The target was a leucine-rich repeat-containing N-terminal plant-type domain-containing protein from Phaseoleae.

Target sequence: MVNRNKLSGKIPPELGNLGNLRSMDLSDNQLEGNIPVSFGNLKSLKFLWLQNNKLTGSIPKEVIDLHLPVFNVSGNHIHGADGNIPMKF

Starting minibinder sequence: SIPDAENILLLVKILQEAEEAENAEERRAVLEAMLREHLEKGLIDEADAEDLRRRFEKFLRRYEARLAR

Computed backbone of the complex, before any changes:
Amino acid sequence: MVNRNKLSGKIPPELGNLGNLRSMDLSDNQLEGNIPVSFGNLKSLKFLWLQNNKLTGSIPKEVIDLHLPVFNVSGNHIHGADGNIPMKF
Amino acid sequence: SIPDAENILLLVKILQEAEEAENAEERRAVLEAMLREHLEKGLIDEADAEDLRRRFEKFLRRYEARLAR
Repeated sequence: MVNRNKLSGKIPPELGNLGNLRSMDLSDNQLEGNIPVSFGNLKSLKFLWLQNNKLTGSIPKEVIDLHLPVFNVSGNHIHGADGNIPMKF
Repeated sequence: SIPDAENILLLVKILQEAEEAENAEERRAVLEAMLREHLEKGLIDEADAEDLRRRFEKFLRRYEARLAR
């Protein structure tokens, strides 16, 4: 059964243009494709919730380099991820 | 209704504006004001607005839990 209330399609790379964004919650949808490389431009981002989608590929190095305090990608098809990325230093 | 990409952009813009608010009531006021504006302009329909409210409530619970320290 297809849930028509869920967002589908690919995450728009244009979200990387929101330079003051501190949090993004796109969890629990049917989003597909890869996490955009442009999310690496979100230098103020602290919380990124992408869990429970149909995302694929790897987490872009540019996003890893943000060292996000909260970053959840569980419940997807992302290579090399187990749900949460430790972002402590 | 608007394409999924534009719904995603609207949701994220609403969340960004809500982050500027001082408390949960102000955050909900931001949501309702933006939804009402977009409904009146025909940019979204009632089904879109109800879906965005539901997503916003989930976000608020998660966001405020993180801010509670």

All structures and binding effects here were model predictions, and experiments might show otherwise.

Introducing R55A into the binder decreased its predicted affinity. From helix 3, Arg55 had packed against the target's Leu7 and hydrogen-bonded to Asn29 and the backbone of Asn5. The alanine design could not be placed reliably, and a methyl group was probably too short to reach these partners. The starting design remained the running best.

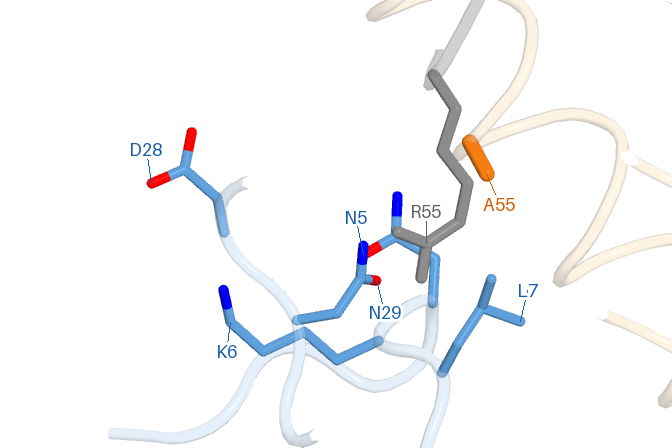
R55A, with the old side chain in gray, the new one in orange, and target residues including Asn5, Leu7 and Asn29 in blue. These views use one predicted model apiece and draw its polar contacts as dashes; some don't hold up in repeat predictions, and the text doesn't count them.

My read on L11S was that it probably made no real difference to modelled affinity. Leu11, on binder helix 1, had only grazed the target's Leu7, Asp25 and Leu26, and serine still brushed both leucines, so there was apparently little to lose. Elsewhere, binder Lys58 gained a hydrogen bond to the backbone of target Ser27, while binder Phe59 lost its packing against target Asp25. The edit was not kept.

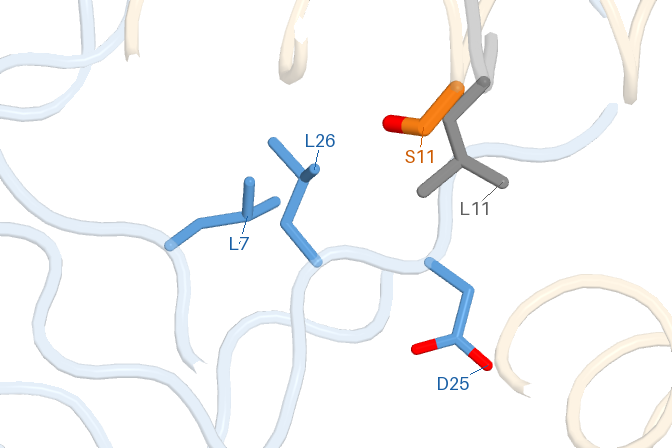
L11S beside target Leu7, Asp25 and Leu26.

The predicted grip of the A5L design on the target loosened. Ala5, on helix 1, had rested against the target's Pro12, and the leucine design found no dependable binding mode. I suspected that a larger, branched side chain kept the helix from lying close to the proline ring. Alanine stayed.

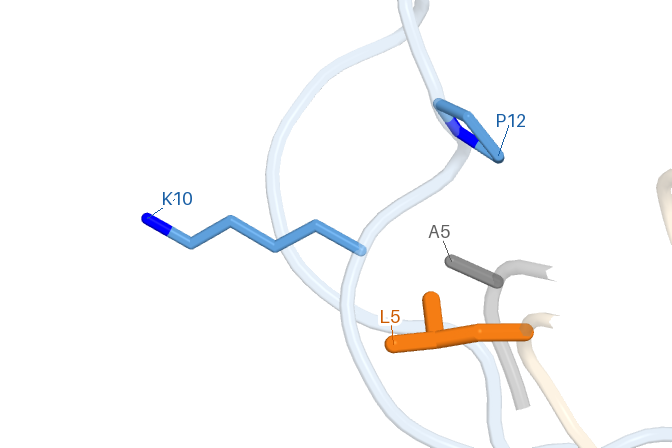
A5L laid onto the earlier design's pose, near target Lys10 and Pro12.

With Q16L in place, the binder was predicted to bind more loosely. Gln16, on helix 1, had leaned on the target's Leu21, yet leucine left the docking uncertain despite that hydrophobic neighbour. This suggested a role for glutamine's amide, which can both donate and accept hydrogen bonds. The edit was dropped.

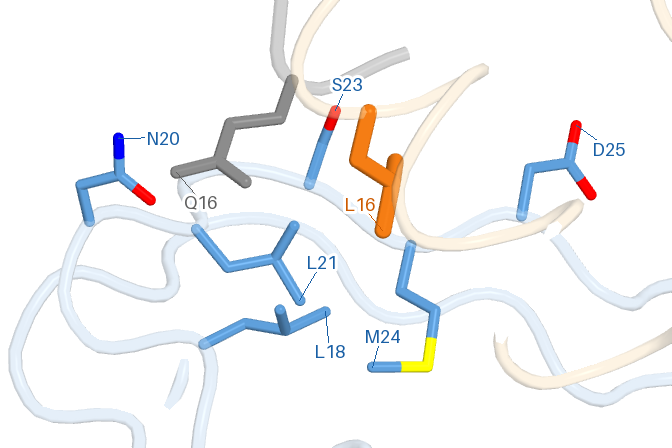
Q16L with target residues including Leu18, Asn20 and Leu21.

I8F on the binder brought computed binding down against the running best. Ile8, on helix 1, had sat among the target's Leu7, Pro12 and Leu26. Phenylalanine preserved the hydrophobic character but gave no convincing complex, perhaps because its rigid ring was too large for the space. Isoleucine was retained.

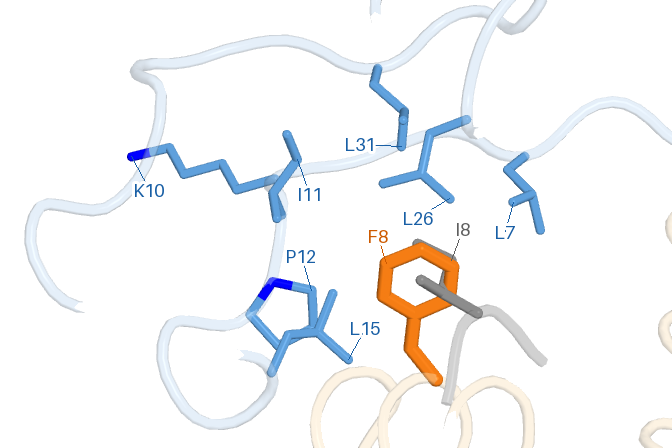
I8F among target residues including Leu7, Pro12, Leu15 and Leu26.

Introducing A5G lowered the binder's predicted affinity and left its placement unresolved. Glycine removed the methyl group that had touched target Pro12, and it also tends to destabilize helices. Taken with the leucine result, this suggested that a small, helix-forming residue suited the position, and alanine again stayed.

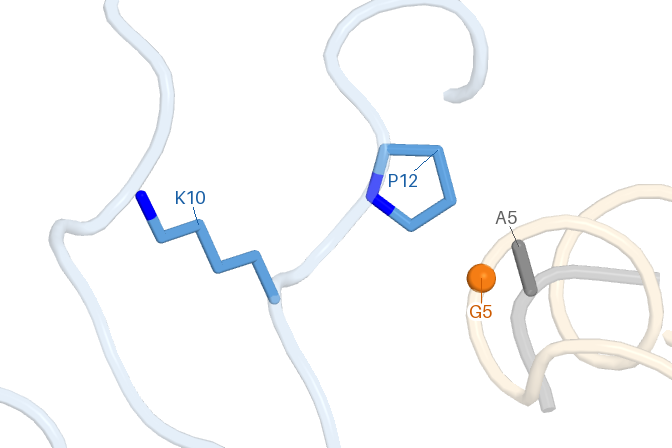
A5G near target Lys10 and Pro12.

I read F59R as a probable loss in modelled affinity. Phe59, on helix 3, had lain against the target's Ser23, Asp25 and Trp49. Arginine could in principle have paired with the aspartate, but no trustworthy arrangement emerged. The surface seemed to prefer a broad aromatic face to a flexible, charged chain, and the edit was set aside.

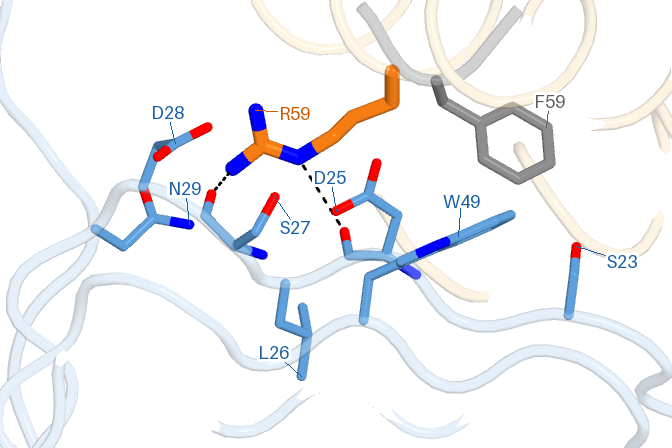
F59R with target residues including Ser23, Asp25 and Trp49.

The Y63E design's computed hold on the target weakened. Tyr63, a turn further along helix 3, had packed against target Ser23 and Phe47. The glutamate design had no well-defined position on the target, plausibly because it traded aromatic packing for a charge beside a nonpolar ring. Tyrosine was kept.

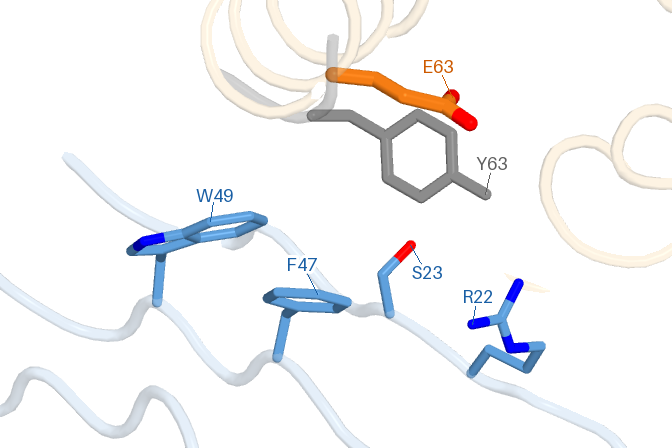
Y63E beside target Arg22, Ser23, Phe47 and Trp49.

Once it carried E19W, the binder was expected to bind less tightly. Glu19, on helix 1, had packed against target Arg22 and Ser23, hydrogen-bonding to the backbone of both and to the serine side chain. The tryptophan design could not be docked with confidence. A bulky indole presumably could not replace a carboxylate as a hydrogen-bond acceptor, and the starting design remained the running best.

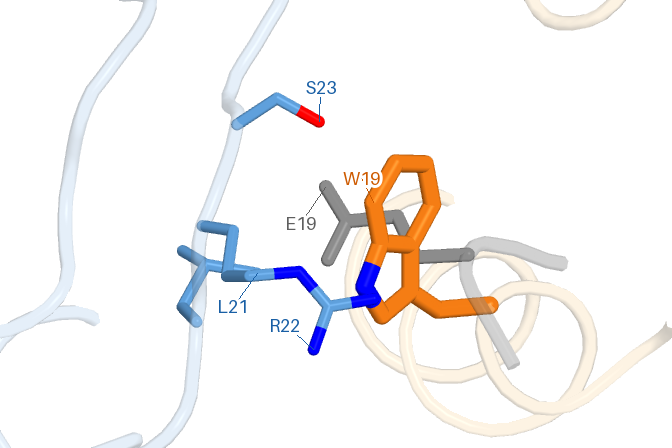
E19W laid onto the earlier design's pose, beside target Leu21, Arg22 and Ser23.

R66E on the binder moved predicted binding up against the running best. On helix 3, glutamate packed against the same target residues as arginine had, Phe47, Trp49 and Val70, so the local contacts did not explain the gain. Elsewhere, binder Asp4 picked up packing against target Leu7, and binder Lys58 a hydrogen bond to the backbone of target Ser27. This design became the running best.

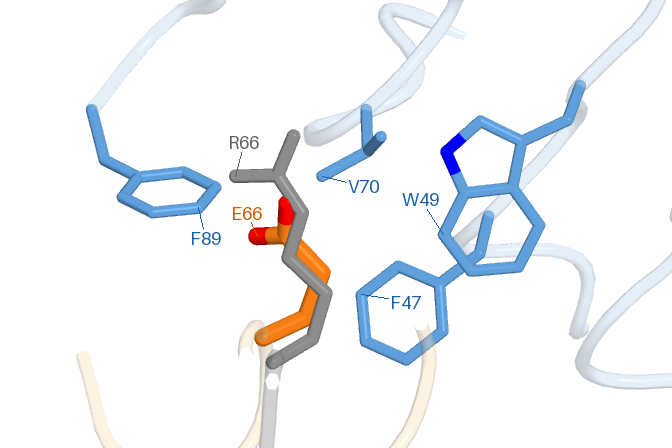
R66E with target residues including Phe47, Trp49 and Val70.

Introducing I8Y into that design sharply decreased its predicted affinity. Isoleucine had fitted among target Leu7, Pro12 and Leu26, whereas tyrosine yielded no credible complex. As with phenylalanine, the ring was probably too bulky, and burying a hydroxyl may have added to the cost. The edit was discarded.

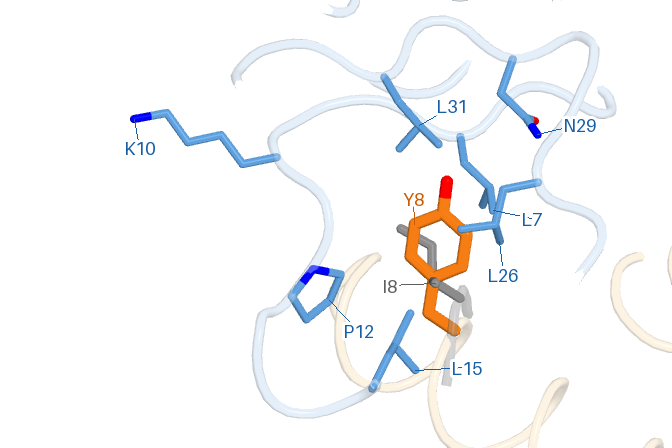
I8Y among target residues including Leu7, Pro12, Leu15 and Leu26.

My reading of I8V was that computed affinity probably stayed about the same. Valine, β-branched like isoleucine but one carbon smaller, kept the contacts with target Leu7, Pro12 and Leu26. The patch appeared to tolerate a small trim better than an aromatic ring. With nothing gained, the binder kept Ile8.

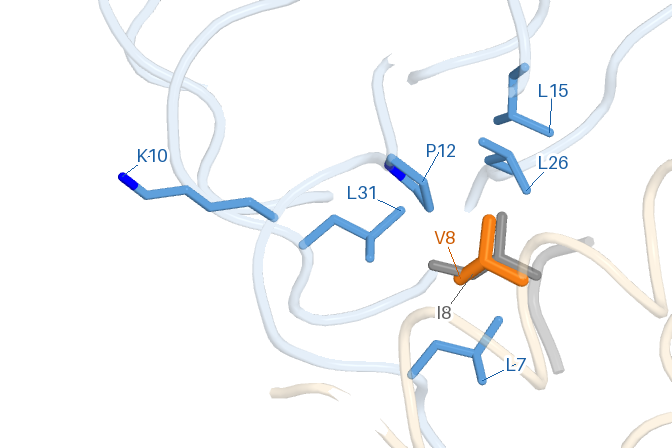
I8V with target residues including Leu7, Pro12 and Leu26.

The modelled grip of the R62W design loosened greatly. In the starting design, Arg62 on helix 3 had formed salt bridges with target Asp25 and Asp28, hydrogen-bonded to Ser27 and packed against Trp49. Tryptophan gave no reliable pose, most likely because a neutral ring could not complement that acidic patch as a guanidinium group did. Arginine stayed.

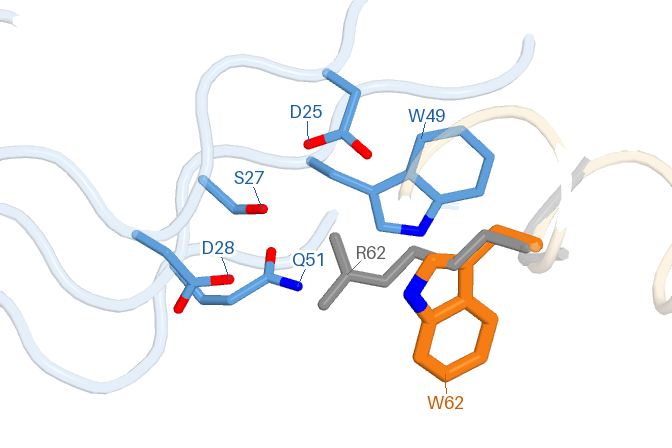
R62W laid onto the earlier design's pose, with target residues including Asp25, Ser27, Asp28 and Trp49.

With V12M in place, the binder was predicted to bind far more tightly. Val12, on helix 1, had touched target Leu15, Leu18, Leu21 and Met24, and methionine kept all but Leu18. Along the helix, binder Asn7, Ile8 and Leu9 gained packing against target Leu7, Leu15 and Glu14, respectively, although binder Glu19 lost a salt bridge to target Arg22. I inferred that the longer, flexible side chain moulded itself to the hydrophobic surface and let the helix seat better. The edit joined R66E in the running best.

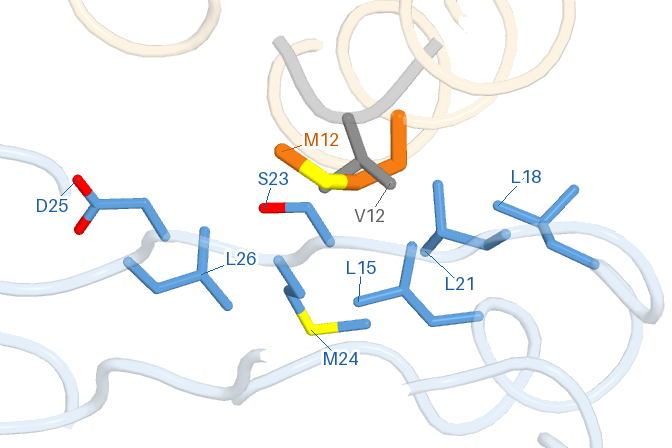
V12M among target residues including Leu15, Leu18, Leu21 and Met24.

Q16F on the binder sent computed binding far below the running best. In that design, Gln16 had packed against target Leu18, Asn20 and Leu21 and hydrogen-bonded to the backbone of the latter two. Phenylalanine left the complex poorly defined. Like leucine, it had no polar group to offer the target's backbone, which plausibly explained both losses. Glutamine was retained.

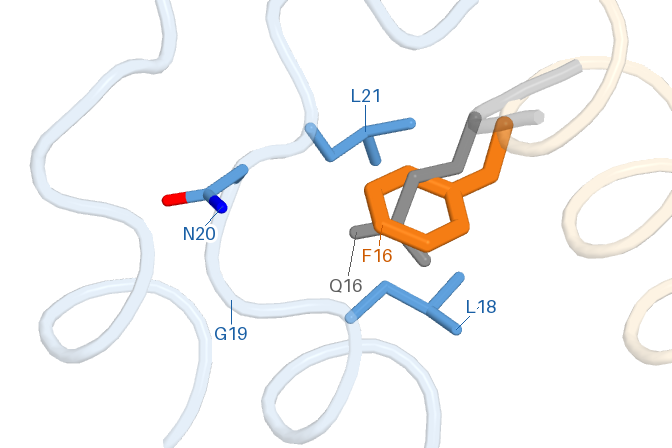
Q16F beside target Leu18, Gly19, Asn20 and Leu21.

Introducing F59W greatly increased the binder's predicted affinity. In the running best, Phe59 had packed against target Asp25; tryptophan preserved that contact and added a hydrogen bond to target Ser23. Unlike arginine, it kept an aromatic face while supplying a donor, the indole NH, a combination that seemed to suit this polar stretch of strand. The edit was carried forward.

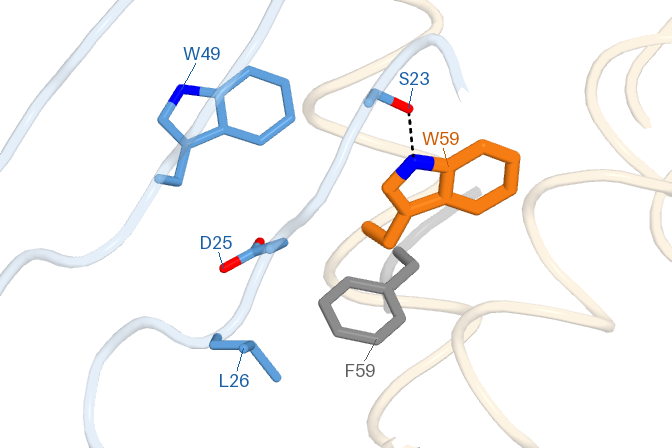
F59W beside target Ser23, Asp25, Leu26 and Trp49.

I read R55E as probably no real change in modelled affinity. Glutamate kept arginine's packing against target Leu7 and hydrogen bond to Asn29, but lost the bond to the Asn5 backbone, which binder Arg54 picked up. Binder Ala5 and Lys58 gained packing against target Pro12 and Asp25, respectively, while binder Asn7 came off target Leu7, and binder Leu9 off target Pro12 and Glu14. Set beside the alanine result, this suggested that reach and hydrogen bonding mattered more here than the sign of the charge. The edit was not kept.

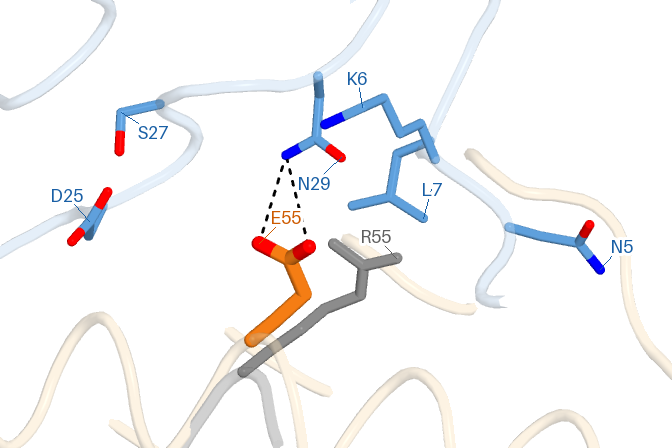
R55E with target residues including Asn5, Leu7 and Asn29.

The best design overall combined V12M, F59W and R66E. It ranked far above the start in predicted binding, and its interface was modelled with confidence.

Final sequence: SIPDAENILLLMKILQEAEEAENAEERRAVLEAMLREHLEKGLIDEADAEDLRRRFEKWLRRYEAELAR

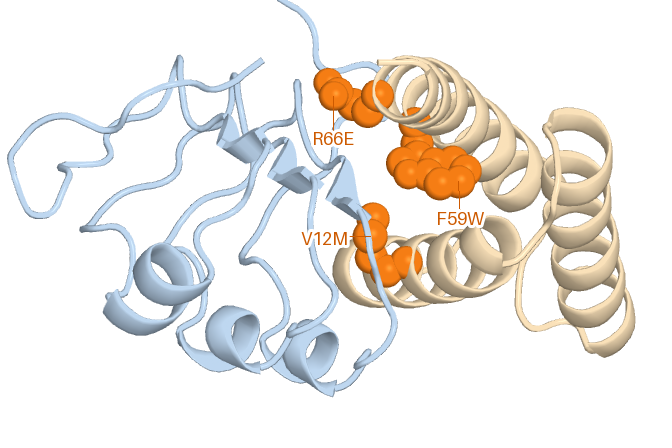
The whole final complex, with the target in pale blue, the binder in pale orange, and the side chains changed by V12M, F59W and R66E as orange spheres.

On binder helix 1, the predictions favored aliphatic side chains against the target's hydrophobic surface: isoleucine or valine at position 8, facing Leu7, Pro12 and Leu26, and methionine at 12, facing Leu15, Leu21 and Met24. They preferred alanine at 5, and polar side chains able to hydrogen-bond to the target's backbone at Gln16 and Glu19.

On helix 3, they favored tryptophan at 59 against target Ser23 and Asp25, arginine at 62 to pair with Asp25, and tyrosine at 63 against Phe47. Position 55 accepted a long polar side chain of either charge, and glutamate outranked arginine at 66 for reasons that remained unclear. The changes they argued against were aromatic rings at 8, leucine or glycine at 5, hydrophobic replacements at 16, 19 and 62, truncation at 55, and charged residues in place of the rings at 59 and 63.